Side-chain swaps in a minibinder against an OsmC family peroxiredoxin

The target is a bacterial OsmC family peroxiredoxin.

Target sequence: MATAKVVYQGQLRTQATHLASGNEITTDAPVDNHGKGQAFSPTDLVTSALGSCLMTIMGIKAESLGVDLTGMHAEVTKIMATSPRRIAEIHVSMHMPSTIDATHRQQLEAVALACPVSQSLHPETKQHIQFHYDT

Starting binder: SRRATIRDAVRILIAENPDAPVYNLSLGELSVKVYGDGRVEVRDSDEADAREFQRELRAFVRREFARERRRRAQ

The two are predicted to dock like this:
Amino acid sequence: MATAKVVYQGQLRTQATHLASGNEITTDAPVDNHGKGQAFSPTDLVTSALGSCLMTIMGIKAESLGVDLTGMHAEVTKIMATSPRRIAEIHVSMHMPSTIDATHRQQLEAVALACPVSQSLHPETKQHIQFHYDT
Amino acid sequence: SRRATIRDAVRILIAENPDAPVYNLSLGELSVKVYGDGRVEVRDSDEADAREFQRELRAFVRREFARERRRRAQ
């Protein structure tokens, strides 16, 4: 069974259906590449997937540590390169509960840095991941 | 510390993915590449500190790969 079905809908838009769940994602090309910017672009999805992967891996570890991650959120920023057009950098600003102690902070950060999306990106794509314990 | 966090992450990656050709890690301005052959590249805003950590991390990485080879041989 395929993971998803992706359908071109015209006007540089696509719809992807996750086949096991029925969940759907719509993409649009970014404004700087002939799109209308009315949905995530494909590279926006890659960028957001890094943020989501870091959170998911930390969530798994936090469960085993008995740490509450309520309030955790992140801002992700995509920086594009030319020649060729590609994601040059992904910046992640991860906001974590201030109540997490220093030992747990190190454990959570270590598993996050090992997340599979981070390891799947091109080695020349710069990842700038910062943790702030401010929520 | 950032160095301790990177070492912990490298240990996890090697244990879980011993045959990967490269591992990339970033924490703030600290950027680390670990290659499957044991080479290590460290970049940071402080170049002298990066070179020092690179030497330390290379030794650490060699020990982690050796430990993993012994584990797999059993």
């Amino acid at each position: 069974m395929a993971t998803a079905k992706v359908v071109y809908q015209g006007q540089l838009r696509t719809q992807a259906t996750h086949l096991a769940s029925g969940n759907e994602i719509t993409t649009d090309a970014p404004v700087d590449n002939h799109g209308k910017g009315q949905a995530f672009s494909p590279t926006d999805l890659v960028t957001s997937a890094l943020g989501s992967c870091l959170m998911t891996i930390m969530g798994i570890k936090a469960e085993s540590l008995g740490v509450d991650l309520t309030g955790m959120h992140a801002e992700v920023t995509k920086i594009m390169a030319t020649s060729p057009r590609r994601i040059a950098e992904i910046h992640v600003s991860m906001h974590m509960p201030s109540t997490i102690d220093a030992t747990h902070r190190q454990q959570l950060e270590a598993v996050a840095l090992a997340c599979p999306v981070s390891q799947s990106l091109h080695p020349e794509t710069k990842q700038h991941i910062q943790f702030h314990y401010d929520t | 510390s950032r160095r301790a966090t990177i070492r912990d992450a490298v240990r996890i990656l090697i244990a879980e993915n011993p045959d990967a050709p490269v591992y990339n890690l970033s924490l703030g301005e600290l950027s680390v590449k670990v290659y499957g052959d044991g080479r290590v590249e460290v970049r940071d805003s402080d170049e002298a500190d990066a070179r020092e950590f690179q030497r330390e991390l290379r030794a650490f990485v060699r020990r982690e790969f050796a430990r993993e080879r012994r584990r797999r041989a059993q």

Every binding outcome here is a prediction drawn from a modeled interface, so neither structures nor results are measured.

The first design applies L27Q/E29P to the starting binder, our initial template. Binder Leu27 rests against target Leu113 and Phe131, while Glu29 grazes target His128. With this pair, predicted binding suffers badly, and no reliable bound arrangement emerges. Glutamine may suit the hydrophobic patch poorly, or proline may distort the loop.

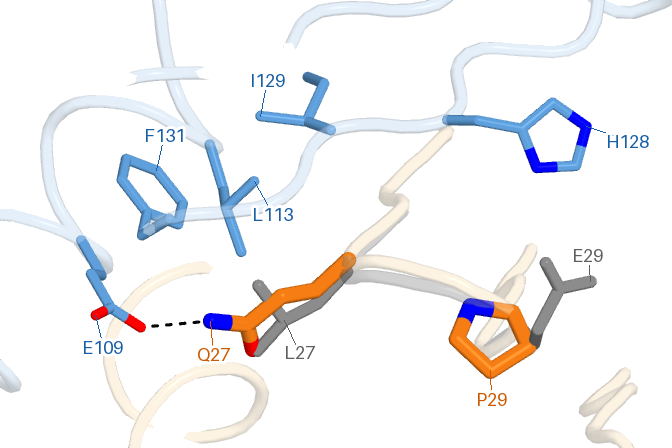
L27Q/E29P near target Leu113, His128 and Phe131, with old side chains gray, new ones orange and target residues blue. The close-ups each come from a single predicted structure, whose polar contacts are dashed; the description keeps to bonds found in a majority of the models.

Next is T5I/P21K/S26G. Thr5, in the binder's first helix, lies against target Glu109 and Ala110, loop residue Pro21 has no lasting contact, and Ser26, on the first strand, hydrogen-bonds to the backbone of target Gln127. Assuming the binder acquires all three, the complex is predicted to be more stable, and this becomes the template. Ile5 meets target Gln106 and Glu109, Lys21 stays uninvolved, and Gly26 gives up the serine's bond. Meanwhile, binder Asn24 and Glu29 gain hydrogen bonds to the target's Pro123 backbone and His128, respectively. The strand may settle better, though no single swap can take credit.

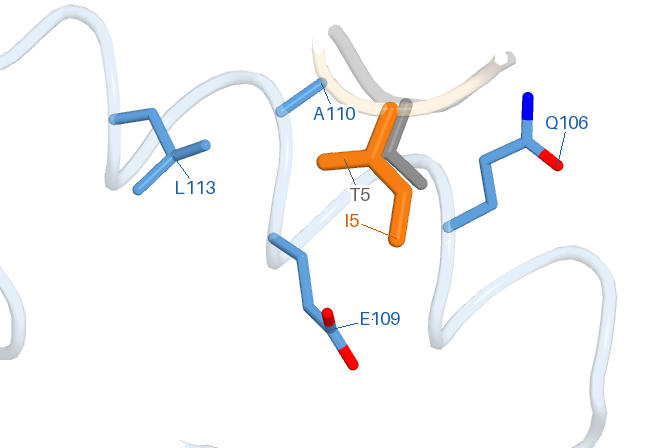
T5I beside target Gln106, Glu109, Ala110 and Leu113.

I5R/L13I/L27S changes three hydrophobic contacts: Ile5 on target Gln106 and Glu109, helix residue Leu13 on target Ala114 and Gln119, and Leu27 on target Leu113 and Phe131. What this does to predicted binding is weaken it greatly. The binder finds no convincing position, plausibly because two of those side chains turn polar.

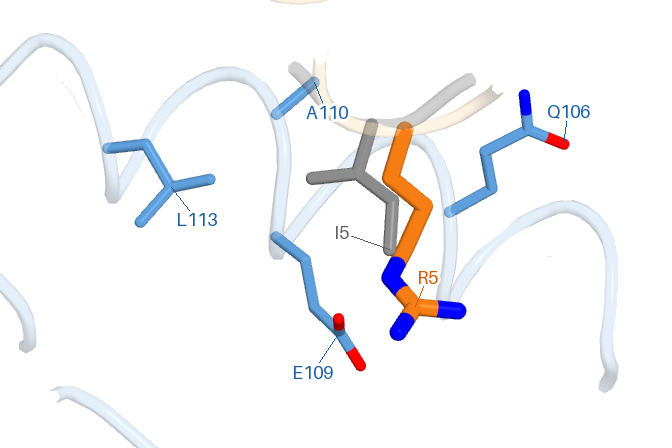
I5R with target Gln106, Glu109, Ala110 and Leu113.

V22L/N24Y/G26Y alters the first strand. Val22 brushes target Pro123, Asn24 hydrogen-bonds to target Gln119 and the Pro123 backbone, and Gly26 skims target Leu113, Gln127 and Ile129. When you put these in, predicted affinity falls. Tyr24 keeps the Gln119 bond, which uses the binder's backbone, but loses the Pro123 bond. Tyr26 leans on target Gln127, and Leu22 has no steady partner. Binder Glu29 loses its bond to target His128, and Lys33 leaves target Pro123, suggesting that the rings displace the strand.

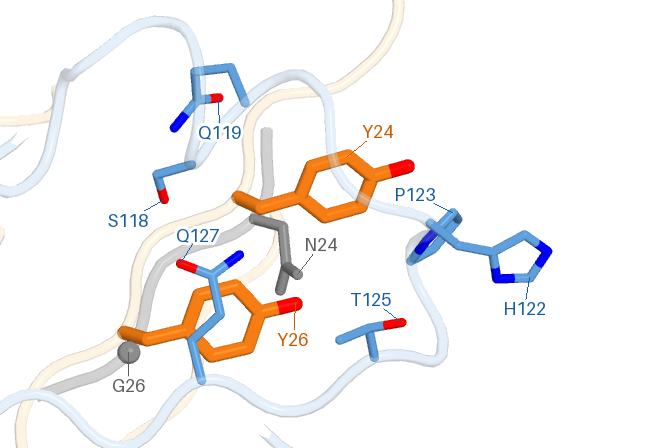
N24Y/G26Y among target Gln119, Pro123 and Gln127.

I5M/G26A replaces the isoleucine against target Gln106 and Glu109 and the glycine near target Gln127. Here, modeled binding suffers severely, with no dependable complex. Position 26 may have little room, but serine fits there in the starting binder, so the cause remains unclear.

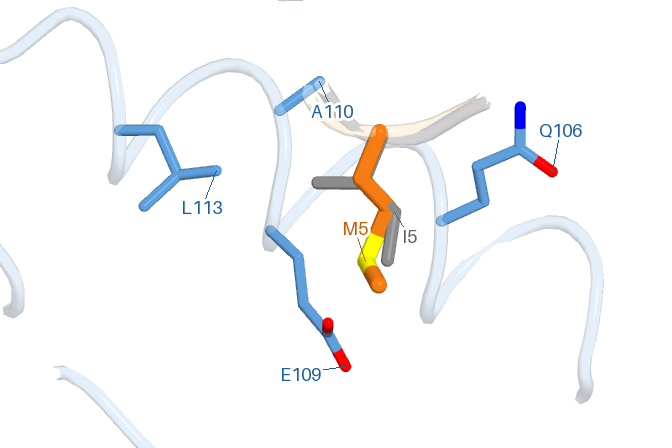
I5M alongside target Gln106, Glu109, Ala110 and Leu113.

L13F/L27D changes the leucines covering target Ala114 and Gln119 at one site and Leu113 and Phe131 at the other. With both swaps, the complex is expected to be far less stable, and its geometry is unresolved. Burying aspartate's charge against hydrophobic residues is probably costly, and Phe13 may add crowding.

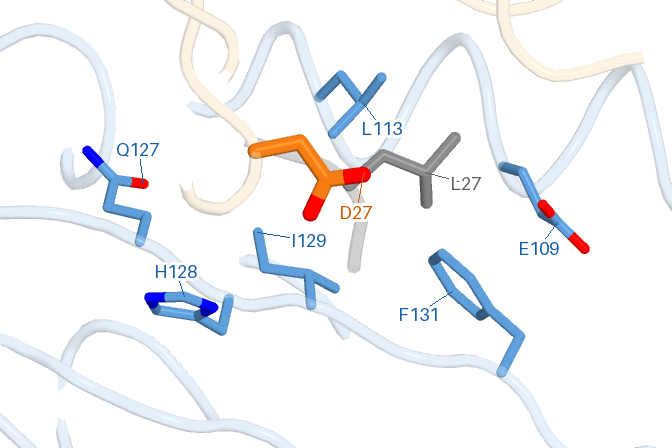
L27D near target Glu109, Leu113, Ile129 and Phe131.

In D8P/L27V, the outgoing residues are Asp8, hydrogen-bonded to target Gln106, and Leu27, against target Leu113 and Phe131. The predicted effect is to weaken binding sharply. Pro8 loses the bond and only grazes target Ala110. Val27 reaches target Leu113, as Ile5 now does, but misses Phe131. Valine looks too short, and proline may also disrupt the helix.

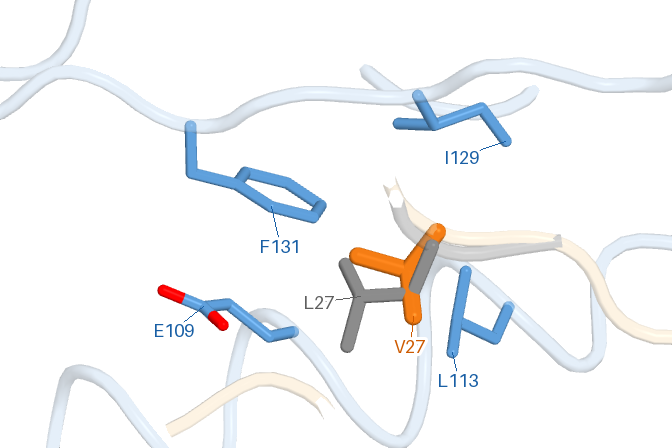
L27V with target Glu109, Leu113, Ile129 and Phe131.

Y23T/N24M replaces Tyr23, which brushes target Gln119, and Asn24, which bonds to target Gln119 and Pro123. When you make these swaps, computed affinity falls. Thr23 remains peripheral, while Met24 keeps only its backbone bond to Gln119. Binder Leu25 gains packing against target Leu113, but that apparently cannot offset losing Pro123.

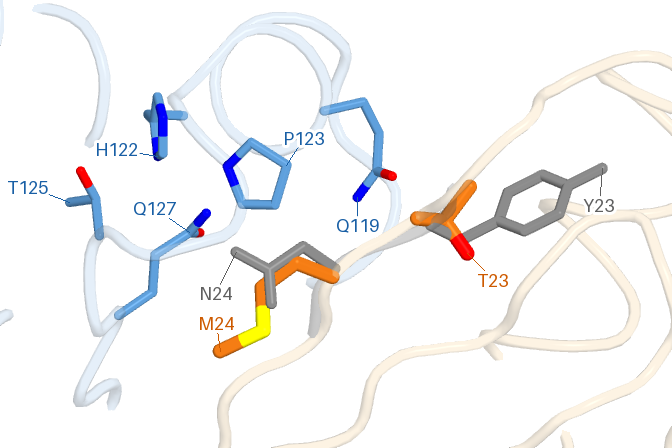
Y23T/N24M near target Gln119, His122 and Pro123.

Next comes A4Y/N24S/G26I/G28H. Ala4 grazes target Gln106, Asn24 holds target Gln119 and Pro123, Gly26 skims target Gln127, and Gly28 pairs backbone to backbone with target Ile129. For this combination, predicted binding suffers heavily, leaving no trustworthy contacts to inspect. Replacing both glycines might obstruct the approach of the two backbones, though four swaps obscure the cause.

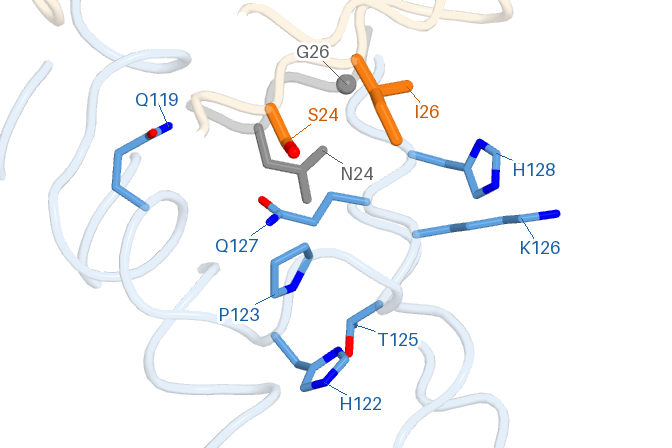
N24S/G26I beside target Gln119, Pro123, Gln127 and His128.

L13I/L25I/G26R changes Leu13, against target Ala114 and Gln119, and two strand residues in faint contact with target Leu113. Assuming these go in, the modeled complex is much less stable and has no well-defined arrangement. Arginine may crowd the strand, or isoleucine's branching may fit poorly at position 13.

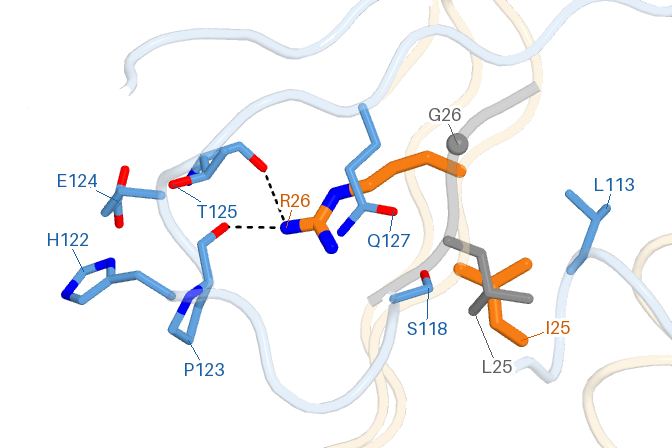
L25I/G26R among target Leu113, Ser118, Pro123 and Gln127.

In I5L/A20R/E29D/F60L, Ile5 starts against target Gln106 and Glu109, and Glu29 forms a salt bridge to target Lys126 and a hydrogen bond to His128. Loop residue Ala20 and second-helix Phe60 have no lasting target contacts. What the set does to computed binding is weaken it greatly. Leu5 shifts onto target Glu109, Ala110 and Leu113, and binder Ala9 loses Ala110. Asp29 keeps the hydrogen bond but drops the salt bridge, while Arg20 and Gly28 gain bonds to target Gln119 and His128, respectively. Altered helix seating, or an effect of Leu60 on the fold, may outweigh those gains.

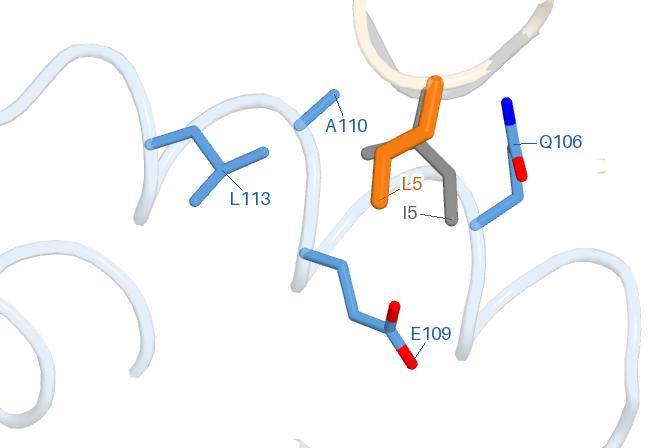
I5L near target Gln106, Glu109, Ala110 and Leu113.

A9L/L13Y/N24A involves Ala9 on target Ala110, Leu13 on target Ala114 and Gln119, and Asn24 on target Gln119 and Pro123. When you introduce these, predicted affinity drops steeply, and the binder cannot be placed reliably. Larger helix residues may push the surfaces apart, while alanine offers no side-chain hydrogen bond.

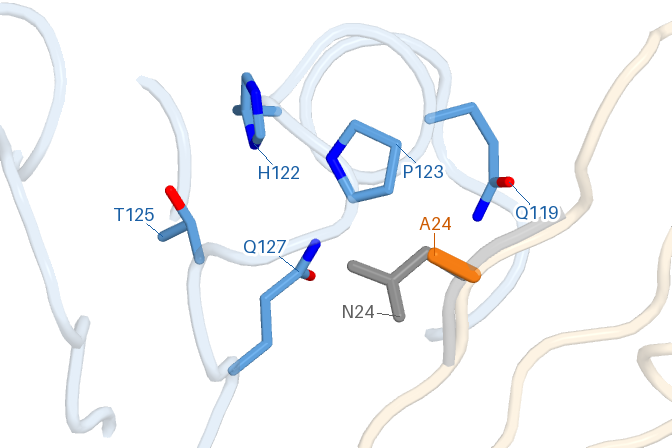
N24A, with the variant laid onto the template's pose, near target Gln119, His122 and Pro123.

I5F/L13A/Y23G/N24T replaces Ile5, against target Gln106 and Glu109, along with Leu13, Tyr23 and Asn24, which all touch target Gln119 to some degree. As for predicted binding, it suffers greatly, with no credible docking. Alanine probably removes useful packing, and glycine may loosen the strand, but the effects cannot be separated.

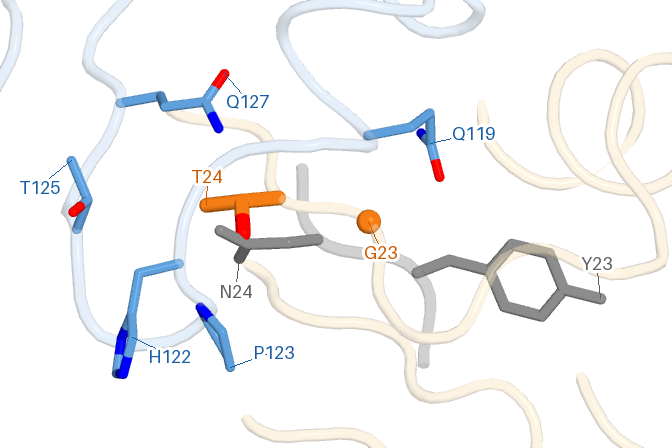
Y23G/N24T with target Gln119, Pro123 and Thr125.

Y23F/N24R/G26S/E29D changes Tyr23 and Gly26, both light contacts, plus Asn24, bonded to target Gln119 and Pro123, and Glu29, bonded to target Lys126 and His128. Given these swaps, the complex is predicted to be far less stable. Ser26 regains its bond to target Gln127, and Gly28 gains one to His128. However, Arg24 loses the Pro123 bond, binder Lys33 leaves that proline, and Asp29 merely brushes His128. The lost contacts seem to matter more.

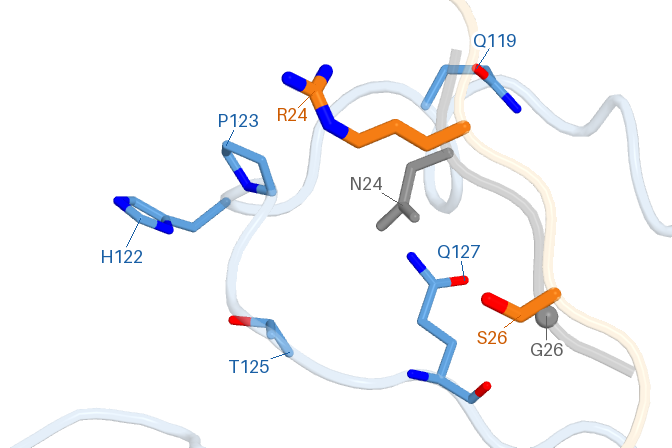
N24R/G26S beside target Gln119, Pro123 and Gln127.

N24H/L27F/E29Q exchanges the asparagine at target Gln119 and Pro123, the leucine at target Leu113 and Phe131, and the glutamate at target Lys126 and His128. What this does to modeled binding is weaken it. His24 trades the Pro123 bond for bonds to the backbones of target Ser118 and Leu121. Phe27 keeps its partners and adds target Glu109, while Gln29 hydrogen-bonds to both of its own without a salt bridge. These plentiful contacts do not readily explain the decline.

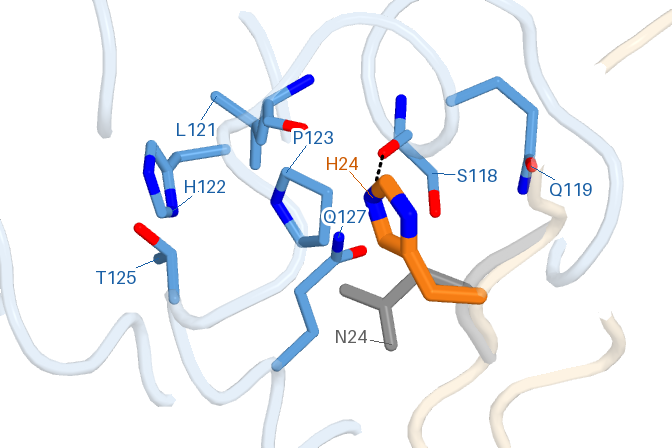
N24H among target Ser118, Gln119, Leu121 and Pro123.

A20R/V22L changes Ala20, which has no steady partner, and Val22, which just reaches target Pro123. When you put these into the binder, predicted affinity rises, making this the template. Arg20 lies against target Gln119 and bonds to its backbone, Leu22 presses on Pro123, and binder Lys33 gains a bond to that proline's backbone. The longer side chains probably extend the interface. Each swap also appears in an earlier losing design, where accompanying changes may mask a benefit.

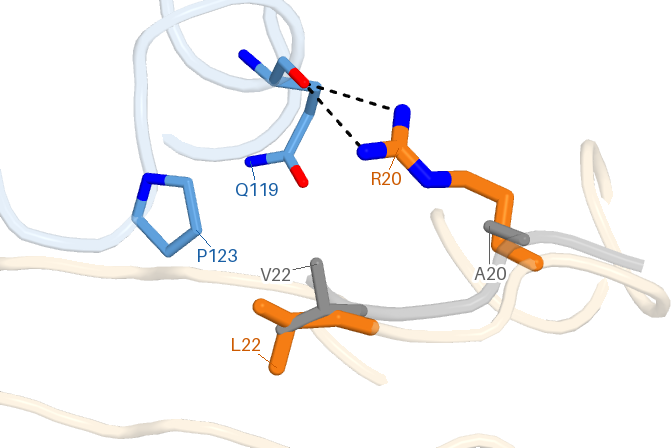
A20R/V22L with target Gln119 and Pro123.

L25I/E29D replaces Leu25, lightly touching target Leu113, and Glu29, engaging target Lys126 and His128. On the matter of this pair, predicted binding is essentially unaffected, and the template stays. Ile25 sits more firmly on Leu113, while Asp29 keeps the His128 bond but loses the salt bridge. The effects may cancel, or both may be small.

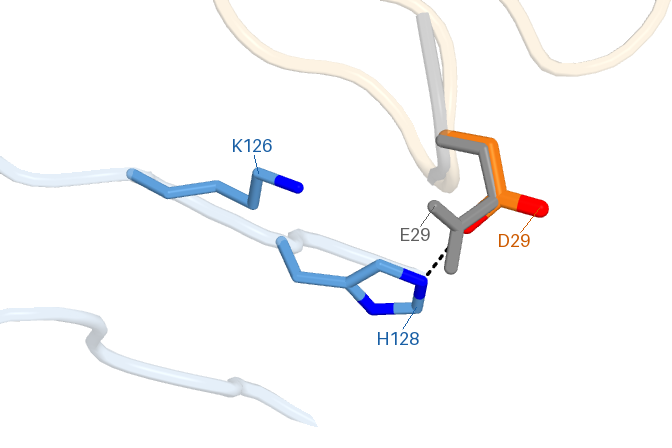
E29D beside target Lys126 and His128.

I5V/E29D/S31T/Q54E changes Ile5 at target Gln106 and Glu109, and Glu29 at target Lys126 and His128. Ser31, on the binder's second strand, and Gln54, in its second helix, lack lasting contacts. Assuming the binder takes all four, the complex is predicted to be more stable, and they are kept. Val5 adds target Leu113, Thr31 and the Asp29 backbone bond to Lys126, and Asp29 and Gly28 both bond to His128. Glu54 remains uninvolved. A snugger helix and a broader hydrogen-bond network could both contribute.

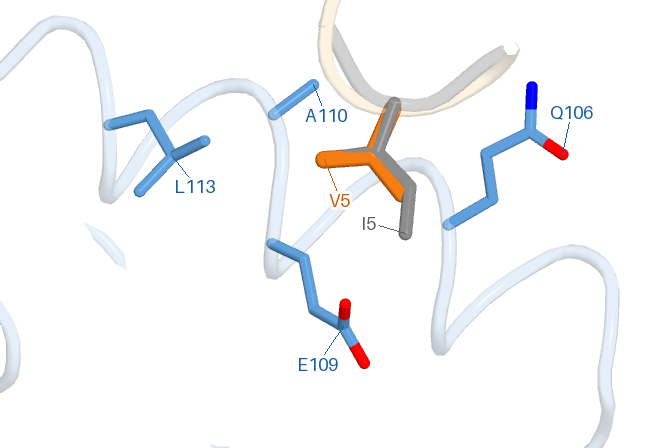
I5V with target Gln106, Glu109, Ala110 and Leu113.

That design is the overall best, predicted to bind far better than the start, with a confidently modeled interface. It carries T5V/A20R/P21K/V22L/S26G/E29D/S31T/Q54E.

Final binder: SRRAVIRDAVRILIAENPDRKLYNLGLGDLTVKVYGDGRVEVRDSDEADAREFERELRAFVRREFARERRRRAQ

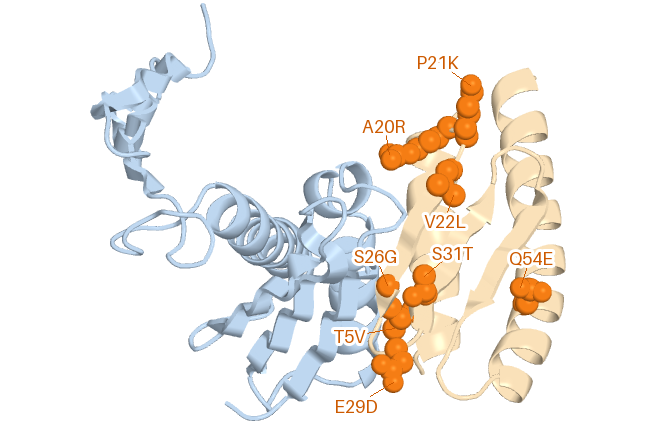
The final complex, with the target pale blue, the binder pale orange and side chains that differ from the start as orange spheres.

The predictions favor compact hydrophobic side chains against the target helix from Gln106 to Ala114: binder Val5, Ala9, Ile12 and Leu13, with Asp8 hydrogen-bonding to target Gln106. They also favor leucine at binder position 27, spanning target Leu113 and Phe131.

Along the target's following loop and strand, they favor well-placed hydrogen bonds, often to backbone atoms. Binder Arg20 and Asn24 engage target Gln119, while Asn24, Lys33 and hydrophobic Leu22 surround target Pro123. Binder position 26 stays small, Gly28 pairs with target Ile129, and the short polar residues Asp29 and Thr31 engage target Lys126 and His128 without needing a salt bridge.

The predictions argue against polar or shorter residues at binder position 27, bulk at 26, proline in the contact helix, and replacing Leu13 or Asn24. Every design changes several residues at once, so these are trends across combinations, best supported at the repeatedly tested positions 13, 24, 26 and 27.